Mutations in a minibinder against a GerMN domain-containing protein

The starting design was a helical minibinder of 79 residues, set against a GerMN domain-containing protein from an unclassified Chloroflexota bacterium. The target shown may be a single domain of that protein. All structures and outcomes here come from computation, and no affinity was measured.

Target sequence: MPATPSSPSSGQTVKIFLVAISDNGVSGKKFGCDDSLVAVDVSVTPTVAVLRTALNELLSIKSDYYGQSGLYNALYQSNLEIDNLGLKNGLASIYLKGNLVLGGICDNPRVEEQLRATALQFSTVSEVEIFINGKPLAEVLSERG

Starting design: DQAERNFRAFRREIENANDNDFFQFDLTFEQAQRLARRIFDAYAASLSSRRQRRRARRAYRRMMRVLRRRFRRRERRQQ

This is the structural model for those sequences.
Amino acid sequence: MPATPSSPSSGQTVKIFLVAISDNGVSGKKFGCDDSLVAVDVSVTPTVAVLRTALNELLSIKSDYYGQSGLYNALYQSNLEIDNLGLKNGLASIYLKGNLVLGGICDNPRVEEQLRATALQFSTVSEVEIFINGKPLAEVLSERG
Amino acid sequence: DQAERNFRAFRREIENANDNDFFQFDLTFEQAQRLARRIFDAYAASLSSRRQRRRARRAYRRMMRVLRRRFRRRERRQQ
């Protein structure tokens, strides 16, 4: 007899994007300091507010490496929360408040790509702009050095 | 039961979230419909009686009317 099919899944996952340091694109999209940008599925309570949920999942990770994955989170020392979030005509406007705390200069492309890719995973999002305490992320990052 | 908890949570969001939270939705209506159906199908499959499944179906149809109404409001506000 054929195997009994499993029950329909009622859960939902969203992706967050993390970093395989110095991976040279082997595990994901090559970027920055020869790193790979890697998607990780996270189980979440079902929601239609998927952008806010995915961003909150990413921002909640406070360890430098995620579980036993070997994947690095450049945001692990930061205390950021969503102040405001907009989506209009494909443009996701992400206003974060709090403290951005990064390590060396290679964390600049890491934080930028982690946030951008996490937002861009959704078919309703085609462009992303990010602000930290009202200042464009690009300006914040350029001031580090 | 996880299927029941997921259905209740999703329904609570659709029926009770204020419009400002709702207007930050990133799914299309079609994507939200597919998600709602998957959550409902799993819940209905977990129920043992025809009466329970009928009640669940009525709750699902009510939730879907609310979902459609809210997406129409979102579209008008974003224009």
């Amino acid at each position: 007899m054929p195997a009994t099919p499993s029950s329909p899944s009622s859960g939902q996952t969203v992706k967050i994007f993390l970093v395989a340091i110095s991976d040279n694109g082997v595990s994901g999209k090559k970027f920055g300091c020869d790193d790979s940008l890697v998607a990780v599925d996270v189980s979440v309570t079902p929601t239609v507010a998927v952008l806010r949920t995915a961003l909150n999942e990413l921002l909640s990770i406070k360890s430098d490496y995620y579980g036993q994955s070997g994947l690095y989170n450049a945001l692990y020392q930061s205390n950021l929360e969503i102040d405001n979030l907009g989506l209009k005509n494909g443009l996701a406007s992400i206003y974060l408040k709090g403290n951005l705390v990064l390590g060396g200069i290679c964390d600049n492309p890491r934080v930028e790509e982690q946030l951008r890719a996490t937002a861009l995973q959704f078919s309703t999002v085609s462009e992303v702009e990010i602000f930290i305490n009202g200042k464009p992320l690009a300006e914040v990052l350029s001031e580090r050095g | 039961d996880q299927a029941e908890r997921n259905f209740r949570a999703f329904r609570r969001e659709i029926e009770n979230a204020n419009d400002n939270d709702f207007f930050q939705f990133d799914l299309t209506f079609e994507q939200a419909q597919r998600l709602a159906r998957r959550i409902f199908d799993a819940y209905a499959a977990s129920l043992s009686s025809r009466r329970q499944r009928r009640r669940a179906r009525r709750a699902y149809r009510r939730m879907m009317r609310v979902l459609r109404r809210r997406f129409r409001r979102r579209e008008r506000r974003q224009q």

The binder lay around the target's loop from Pro46 to Ala49 and the helix that begins at Val50. Phe10, Glu13 and Ile14 of the binder's first helix met that loop, while binder residues 24 to 27 reached from it toward the target's Arg52, Leu85 and Thr124. The binder's third helix ran past the target's N-terminal segment, and its Gln31 hydrogen-bonded to the target's Ser123. Each candidate was made from, and compared with, the parent sequence, meaning the best design up to that point. Mutated positions always belong to the binder.

1. The first candidate had glutamate in place of Gln2, a first-helix residue that only grazed the target's Ser10. The modelled interface neither improved nor deteriorated, and the starting design remained the parent. Glu2 was just as peripheral, which probably left the new charge facing solvent.

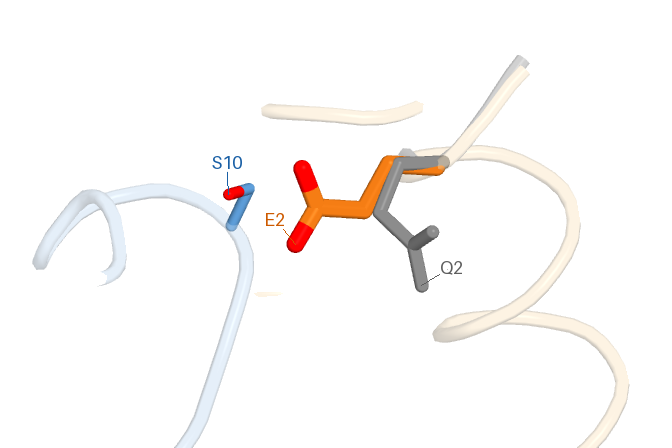
Glutamate in place of Gln2 near the target's Ser10, with the old side chain in gray, the new one in orange and the target in blue. Here and below, any dashes link polar atoms that lie close in one sampled model; the text goes by what most predictions agree on, which may be fewer bonds.

2. Alanine was put in place of Asp26, a loop residue that lay against the target's Val50 and Leu51 and hydrogen-bonded to their backbone. Its own backbone bonded to the target's Thr124. The candidate was predicted to bind more tightly and became the parent sequence. Ala26 gave up the contacts with Val50 and Leu51, kept the backbone bond and rested against the target's Phe122. Burying a carboxylate among hydrophobic residues may have cost more than its hydrogen bonds repaid, whereas a methyl group sheds water easily.

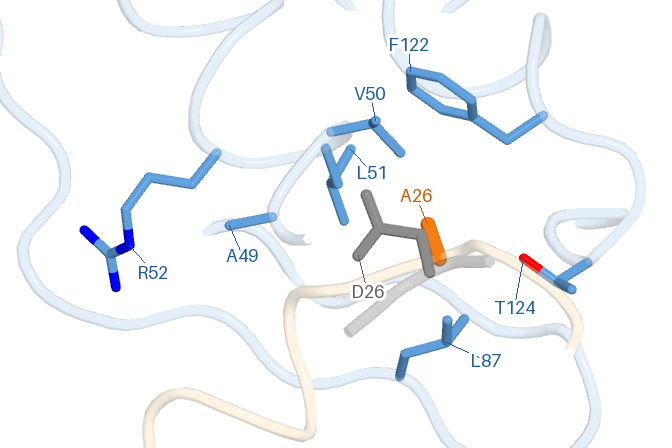
Alanine in place of Asp26, with the target's Val50, Leu51, Phe122 and Thr124.

3. Next came isoleucine in place of Leu27, which sat in the same loop against the target's Val48 and Val50. The mutation was expected to make little difference and was not kept. Ile27 reached both valines, as might be expected of a similarly sized hydrocarbon. The binder's Gln31 lost its hydrogen bond to the target's Ser123 without evident cost.

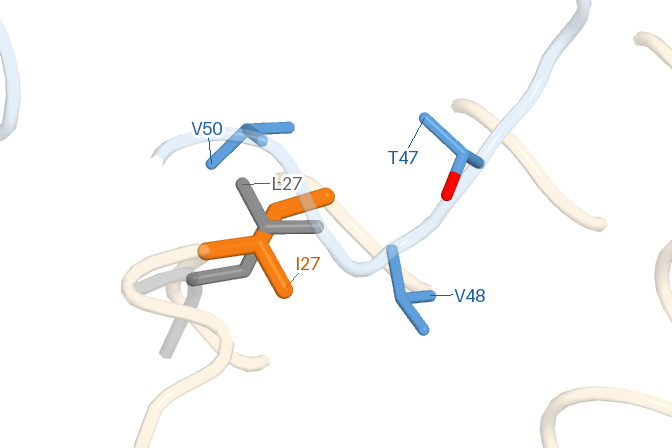
Isoleucine in place of Leu27, beside the target's Val48 and Val50.

4. This candidate carried methionine in place of Phe10, whose ring extended from the first helix over the target's Pro46, Thr47 and Val48. Predicted binding stayed about level, so phenylalanine was retained. Met10 covered Pro46 and Thr47, and the binder's Leu35 took up contact with Val48, amid other small rearrangements. A flexible hydrophobic chain could apparently stand in for the ring.

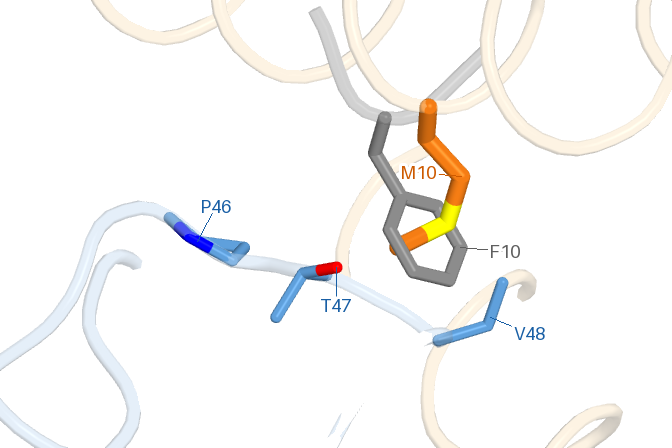
Methionine in place of Phe10, over the target's Pro46, Thr47 and Val48.

5. Serine went in place of Ala3, which lay at the fringe of the site near the target's Ser10. The modelled interface was essentially unchanged, and the parent stood. Ser3 also made only glancing contact, its hydroxyl finding no steady partner on the target.

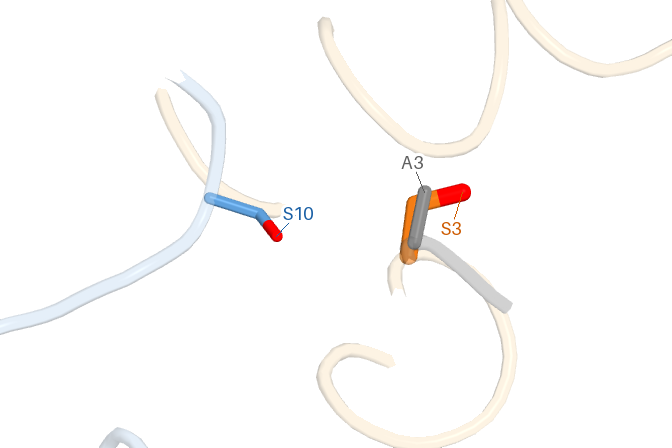
Serine in place of Ala3, near the target's Ser10.

6. In the third helix, glutamate was tried in place of Asp41, which just brushed the target's Pro8. This was expected neither to help nor to hurt, and it was set aside. The longer side chain lay more fully against Pro8, while the binder's Gln78 lost its hydrogen bond to the backbone of the target's Leu87. Either these changes offset each other or neither mattered much.

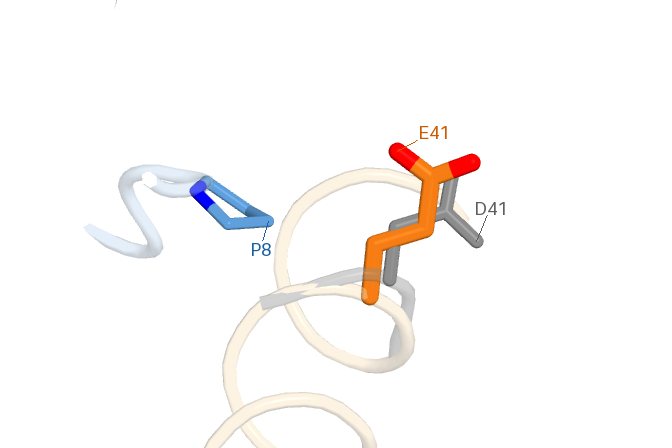
Glutamate in place of Asp41, next to the target's Pro8.

7. Two mutations came together: tyrosine in place of Leu27 and leucine in place of Gln31. The old residues had, respectively, covered the target's Val48 and Val50 and hydrogen-bonded to its Ser123. The candidate was predicted to bind more weakly and was dropped. Tyr27 kept Val50 and formed a hydrogen bond to the target's Gln12 but left Val48. Leu31 made no lasting contact, and the binder's Gln78 again lost its bond. A poor fit of the bulky ring is plausible, particularly as the Ser123 bond had seemed dispensable in candidate 3, but the two effects were not separated.

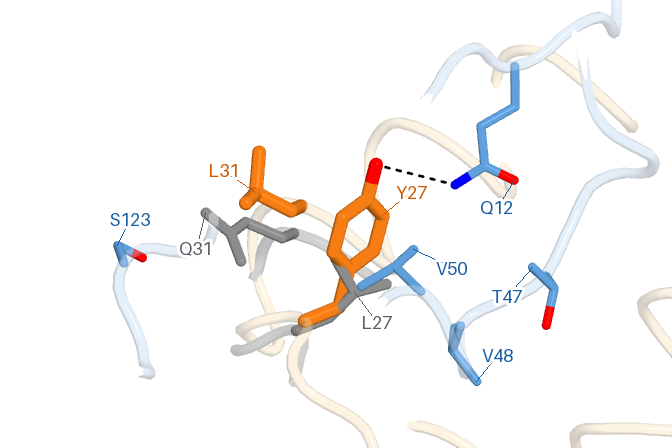
Tyrosine in place of Leu27 and leucine in place of Gln31, with the target's Gln12, Val48, Val50 and Ser123.

8. Glutamate was placed at Ala45, a third-helix residue resting on the target's Pro8. No real change in binding was predicted, and alanine stayed. Glu45 only skimmed the proline, suggesting that this small contact contributed little.

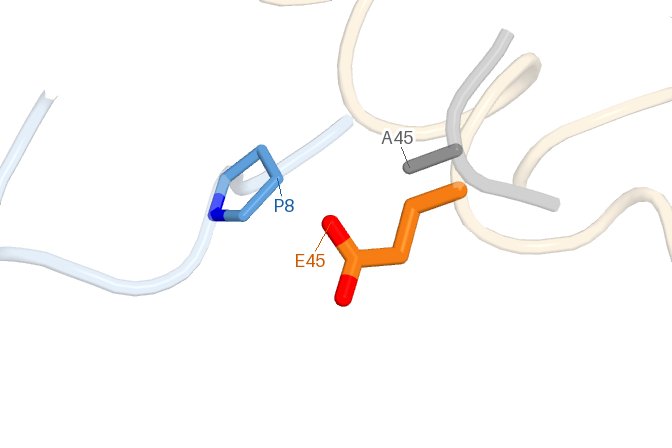
Glutamate in place of Ala45, near the target's Pro8.

9. This candidate had aspartate in place of Asn6, which hydrogen-bonded from the first helix to the target's Ser10 and lay against its Pro46. The modelled interface held steady, leaving the parent as it was. Asp6 preserved both interactions, probably because it has nearly the shape of asparagine and can also accept a hydrogen bond.

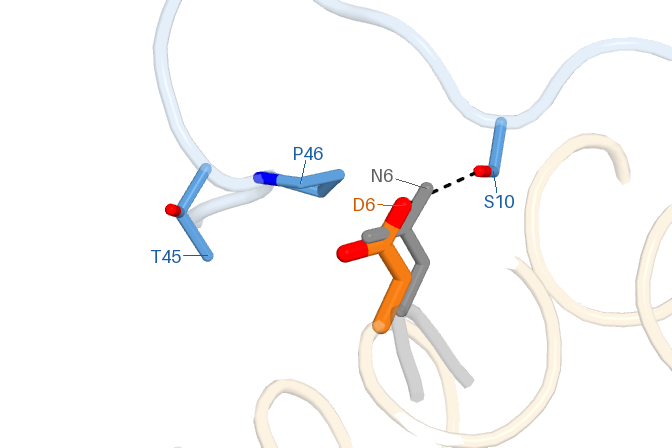
Aspartate in place of Asn6, with the target's Ser10 and Pro46.

10. Aspartate in place of Phe10 was combined with leucine in place of Ala42. The phenylalanine had covered the target's Pro46, Thr47 and Val48, and the alanine had touched its Pro8 and Ser10. The modelled interface deteriorated sharply, and both mutations were discarded. Asp10 had no stable contact with the target, and Leu42 kept only Ser10. The binder's Ile14 also came off Val48, and its Arg38 lost a hydrogen bond to the backbone of the target's Gly11. Since methionine had been tolerated at position 10, loss of hydrophobic cover there was a likely cause, although crowding by Leu42 could have contributed.

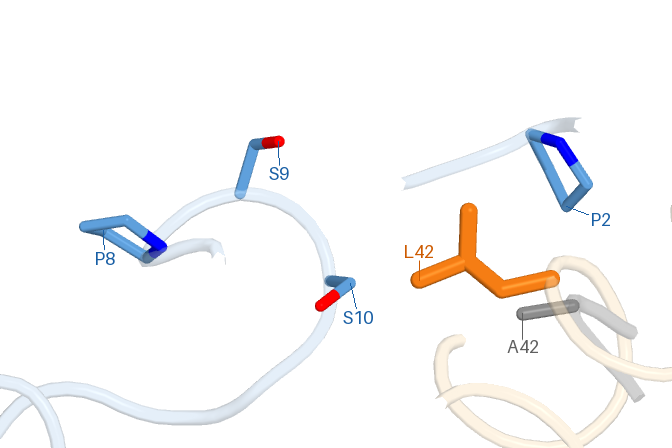
Leucine in place of Ala42, beside the target's Pro8, Ser9 and Ser10.

11. Glutamate was then tried in place of Asn6, the partner of the target's Ser10 and Pro46. The candidate was predicted to bind about as tightly as the parent and was not adopted. Glu6 kept both contacts and also bonded to the backbone of Ser10, while the binder's Ala42 slipped off the target's Pro8. Position 6 seemed to accept polar side chains of differing length and charge.

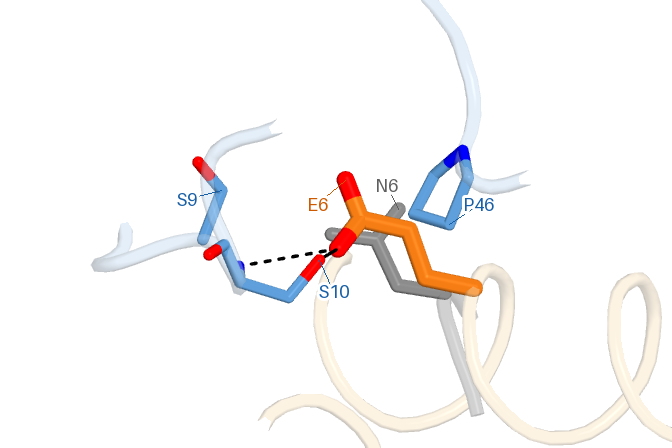
Glutamate in place of Asn6, with the target's Ser9, Ser10 and Pro46.

12. Valine in place of Phe23 was paired with histidine in place of Gln31. Phe23, in the second helix, had made only faint contact with the target's Leu87, and Gln31 had bonded to its Ser123. The pair was expected to hurt and was not carried forward. Val23 settled against the target's Leu85, Gly86 and Leu87, but His31 found no steady partner. The binder's Ile14 and Ala42 also lost touch with the target's Val48 and Ser10, respectively. These losses may have outweighed the new packing, though neither mutation could be singled out.

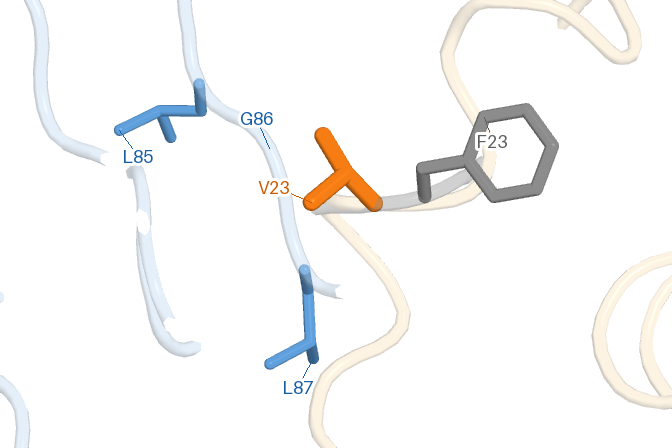
Valine in place of Phe23, against the target's Leu85, Gly86 and Leu87.

13. Tyrosine went in place of Phe25, a loop residue lying on the target's Val48 and Ala49. The modelled interface stayed much the same, as did the parent sequence. Tyr25 made the same contacts, so the ring presumably did the work and the hydroxyl added little.

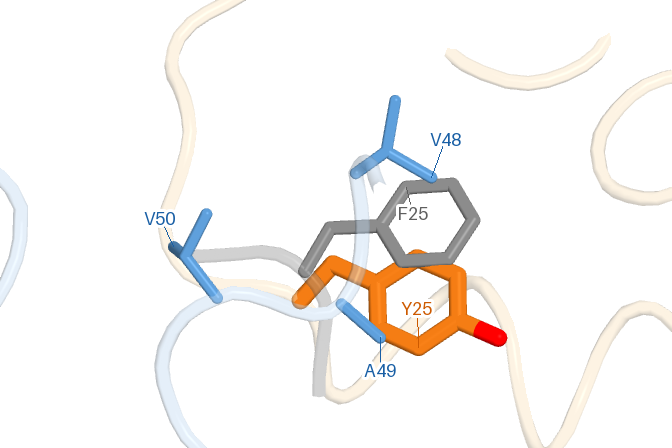
Tyrosine in place of Phe25, over the target's Val48 and Ala49.

14. This candidate carried aspartate in place of Phe23, at the edge of the site by the target's Leu87. The modelled interface improved, and Asp23 joined Ala26 in the parent sequence. The contacts did not explain the gain: Asp23 scarcely met Leu87, and the binder's Phe10 lost contact with the target's Pro46. A negative charge may have suited a site that includes the target's Arg52 and Lys88, although no salt bridge appeared.

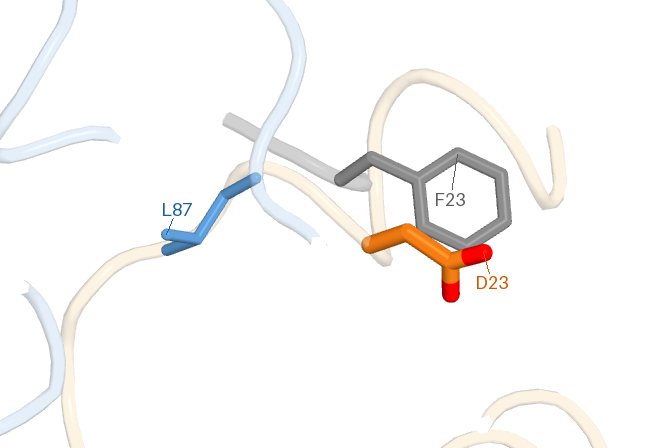
Aspartate in place of Phe23, near the target's Leu87.

15. Serine was put in place of the new Asp23, which had only marginal contact with the target's Leu87. Weaker binding was predicted, so aspartate stayed. Ser23 was equally distant, and the binder's Phe10 regained the target's Pro46. Being small and polar was apparently not enough, which pointed to the charge itself without proving its role.

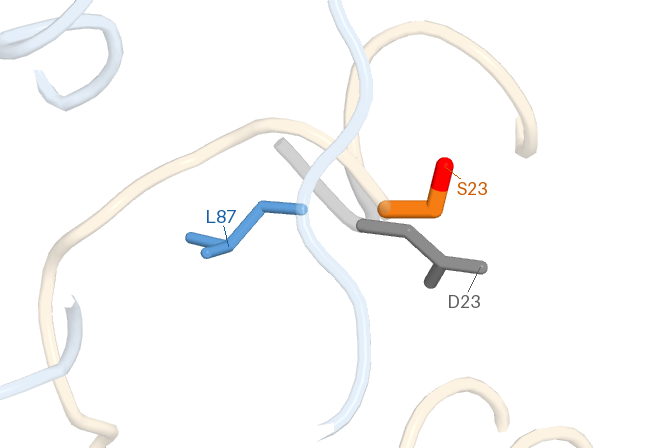
Serine in place of Asp23, near the target's Leu87.

16. Isoleucine in place of Phe25 came with valine in place of Ile39. The loop phenylalanine had touched the target's Val48 and Ala49, and the third-helix isoleucine its Ser10 and Pro46. Together the mutations were expected to help, and both entered the parent sequence. Ile25 kept only Val48 and Val39 only Pro46, but the binder's Phe10 returned to Pro46 and its Leu35 gained Val48. The smaller side chains may have let their neighbours close around the target's loop. Neither was tested alone.

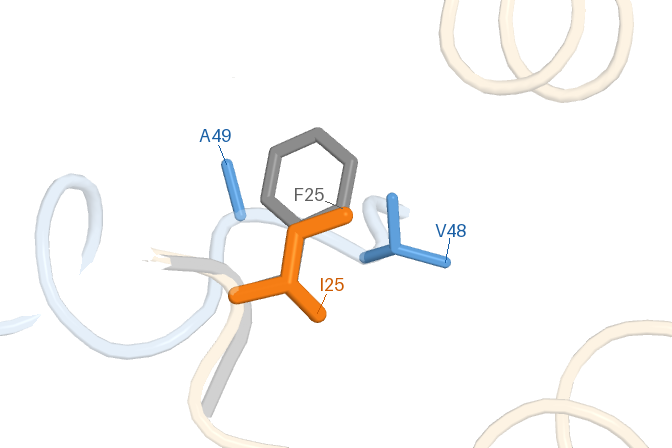
Isoleucine in place of Phe25, with the target's Val48 and Ala49.

17. Methionine was introduced in place of both Arg38 and Ala45 in the third helix. The arginine had hydrogen-bonded to the backbone of the target's Gly11, and the alanine had touched its Pro8. Predicted binding hardly moved, and the parent was retained. Met38 lay against the target's Pro5 and Gly11, Met45 had no consistent contact, and the binder's Ala42 left the target's Ser10. This stretch of the target, rich in proline and serine, may be flexible enough to accommodate different partners.

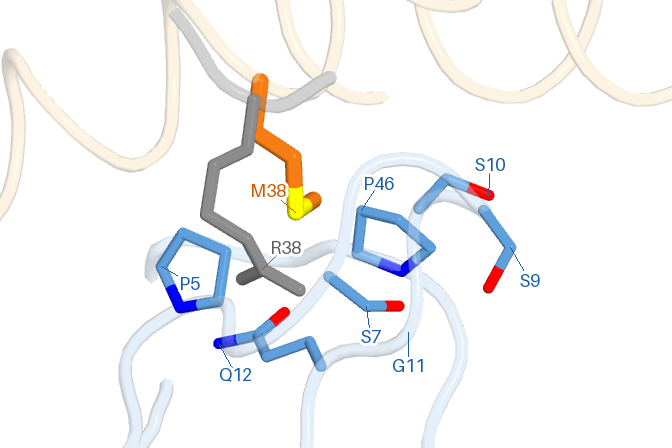
Methionine in place of Arg38, with the target's Pro5, Ser10 and Gly11.

18. Glutamine in place of Leu27 was combined with histidine in place of Arg38. The leucine had covered the target's Val48 and Val50, and the arginine had bonded to its Gly11 backbone. The modelled interface deteriorated, and neither mutation was kept. Gln27 touched only Val50, His38 met Gly11 without a hydrogen bond, and the binder's Leu35 shifted from the target's Val48 to its Thr47. Because the arginine had seemed replaceable in candidate 17, a polar residue beside the valines was the likelier cause, though histidine was not ruled out.

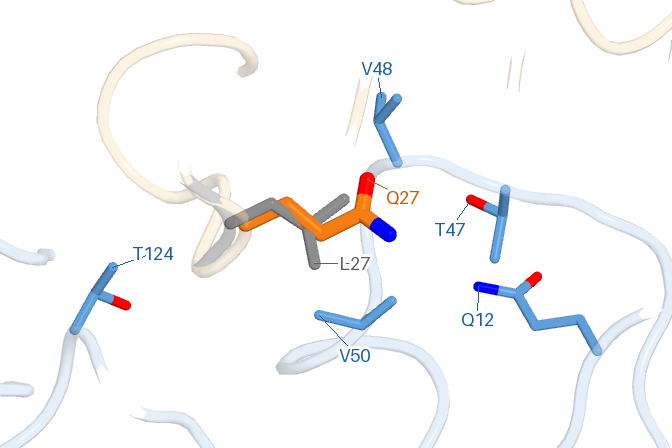
Glutamine in place of Leu27, with the target's Thr47, Val48 and Val50.

The best design was candidate 16, which differed from the start by Asp23, Ile25, Ala26 and Val39. It was predicted to bind much more tightly than the starting design, and its interface was modelled with confidence.

Final design: DQAERNFRAFRREIENANDNDFDQIALTFEQAQRLARRVFDAYAASLSSRRQRRRARRAYRRMMRVLRRRFRRRERRQQ

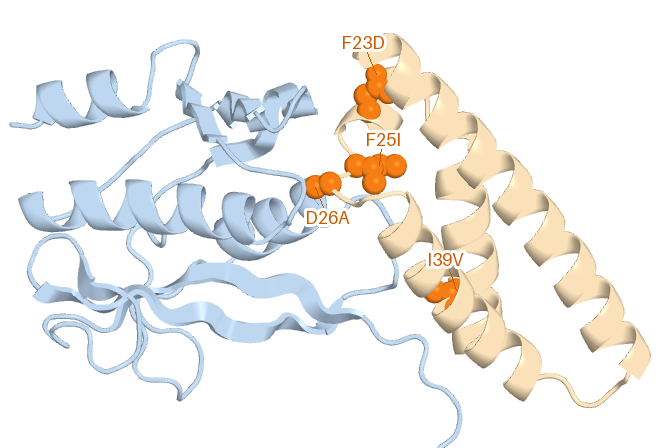
The final complex, with the target in pale blue, the binder in pale orange and the side chains that differ from the start as orange spheres.

For this target, the predictions favored hydrophobic cover over its Pro46, Val48 and Val50, supplied by the binder's Phe10, Ile14, Ile25, Leu27, Leu35 and Val39. Position 10 took phenylalanine or methionine, position 27 took leucine or isoleucine, and the smaller branched residues at 25 and 39 did better as a pair. Alanine was preferred to aspartate at 26, next to the target's Phe122, and aspartate to phenylalanine or serine at 23.

Around this core, the binder's Glu13 hydrogen-bonded to the target's Thr47 and Val48, and its Gln24 to the target's Arg52 and Leu85, though neither was tested by mutation. Binder positions 2, 3, 6, 38, 41 and 45, facing the target's N-terminal segment, tolerated some substitution but offered no predicted gain. The predictions argued against aspartate at 10, tyrosine or glutamine at 27, leucine or histidine at 31, and leucine at 42, with the caveat that each was seen only in a double mutant. Every one of those candidates had lost some contact with the target's Val48, which made keeping that residue covered the clearest guide.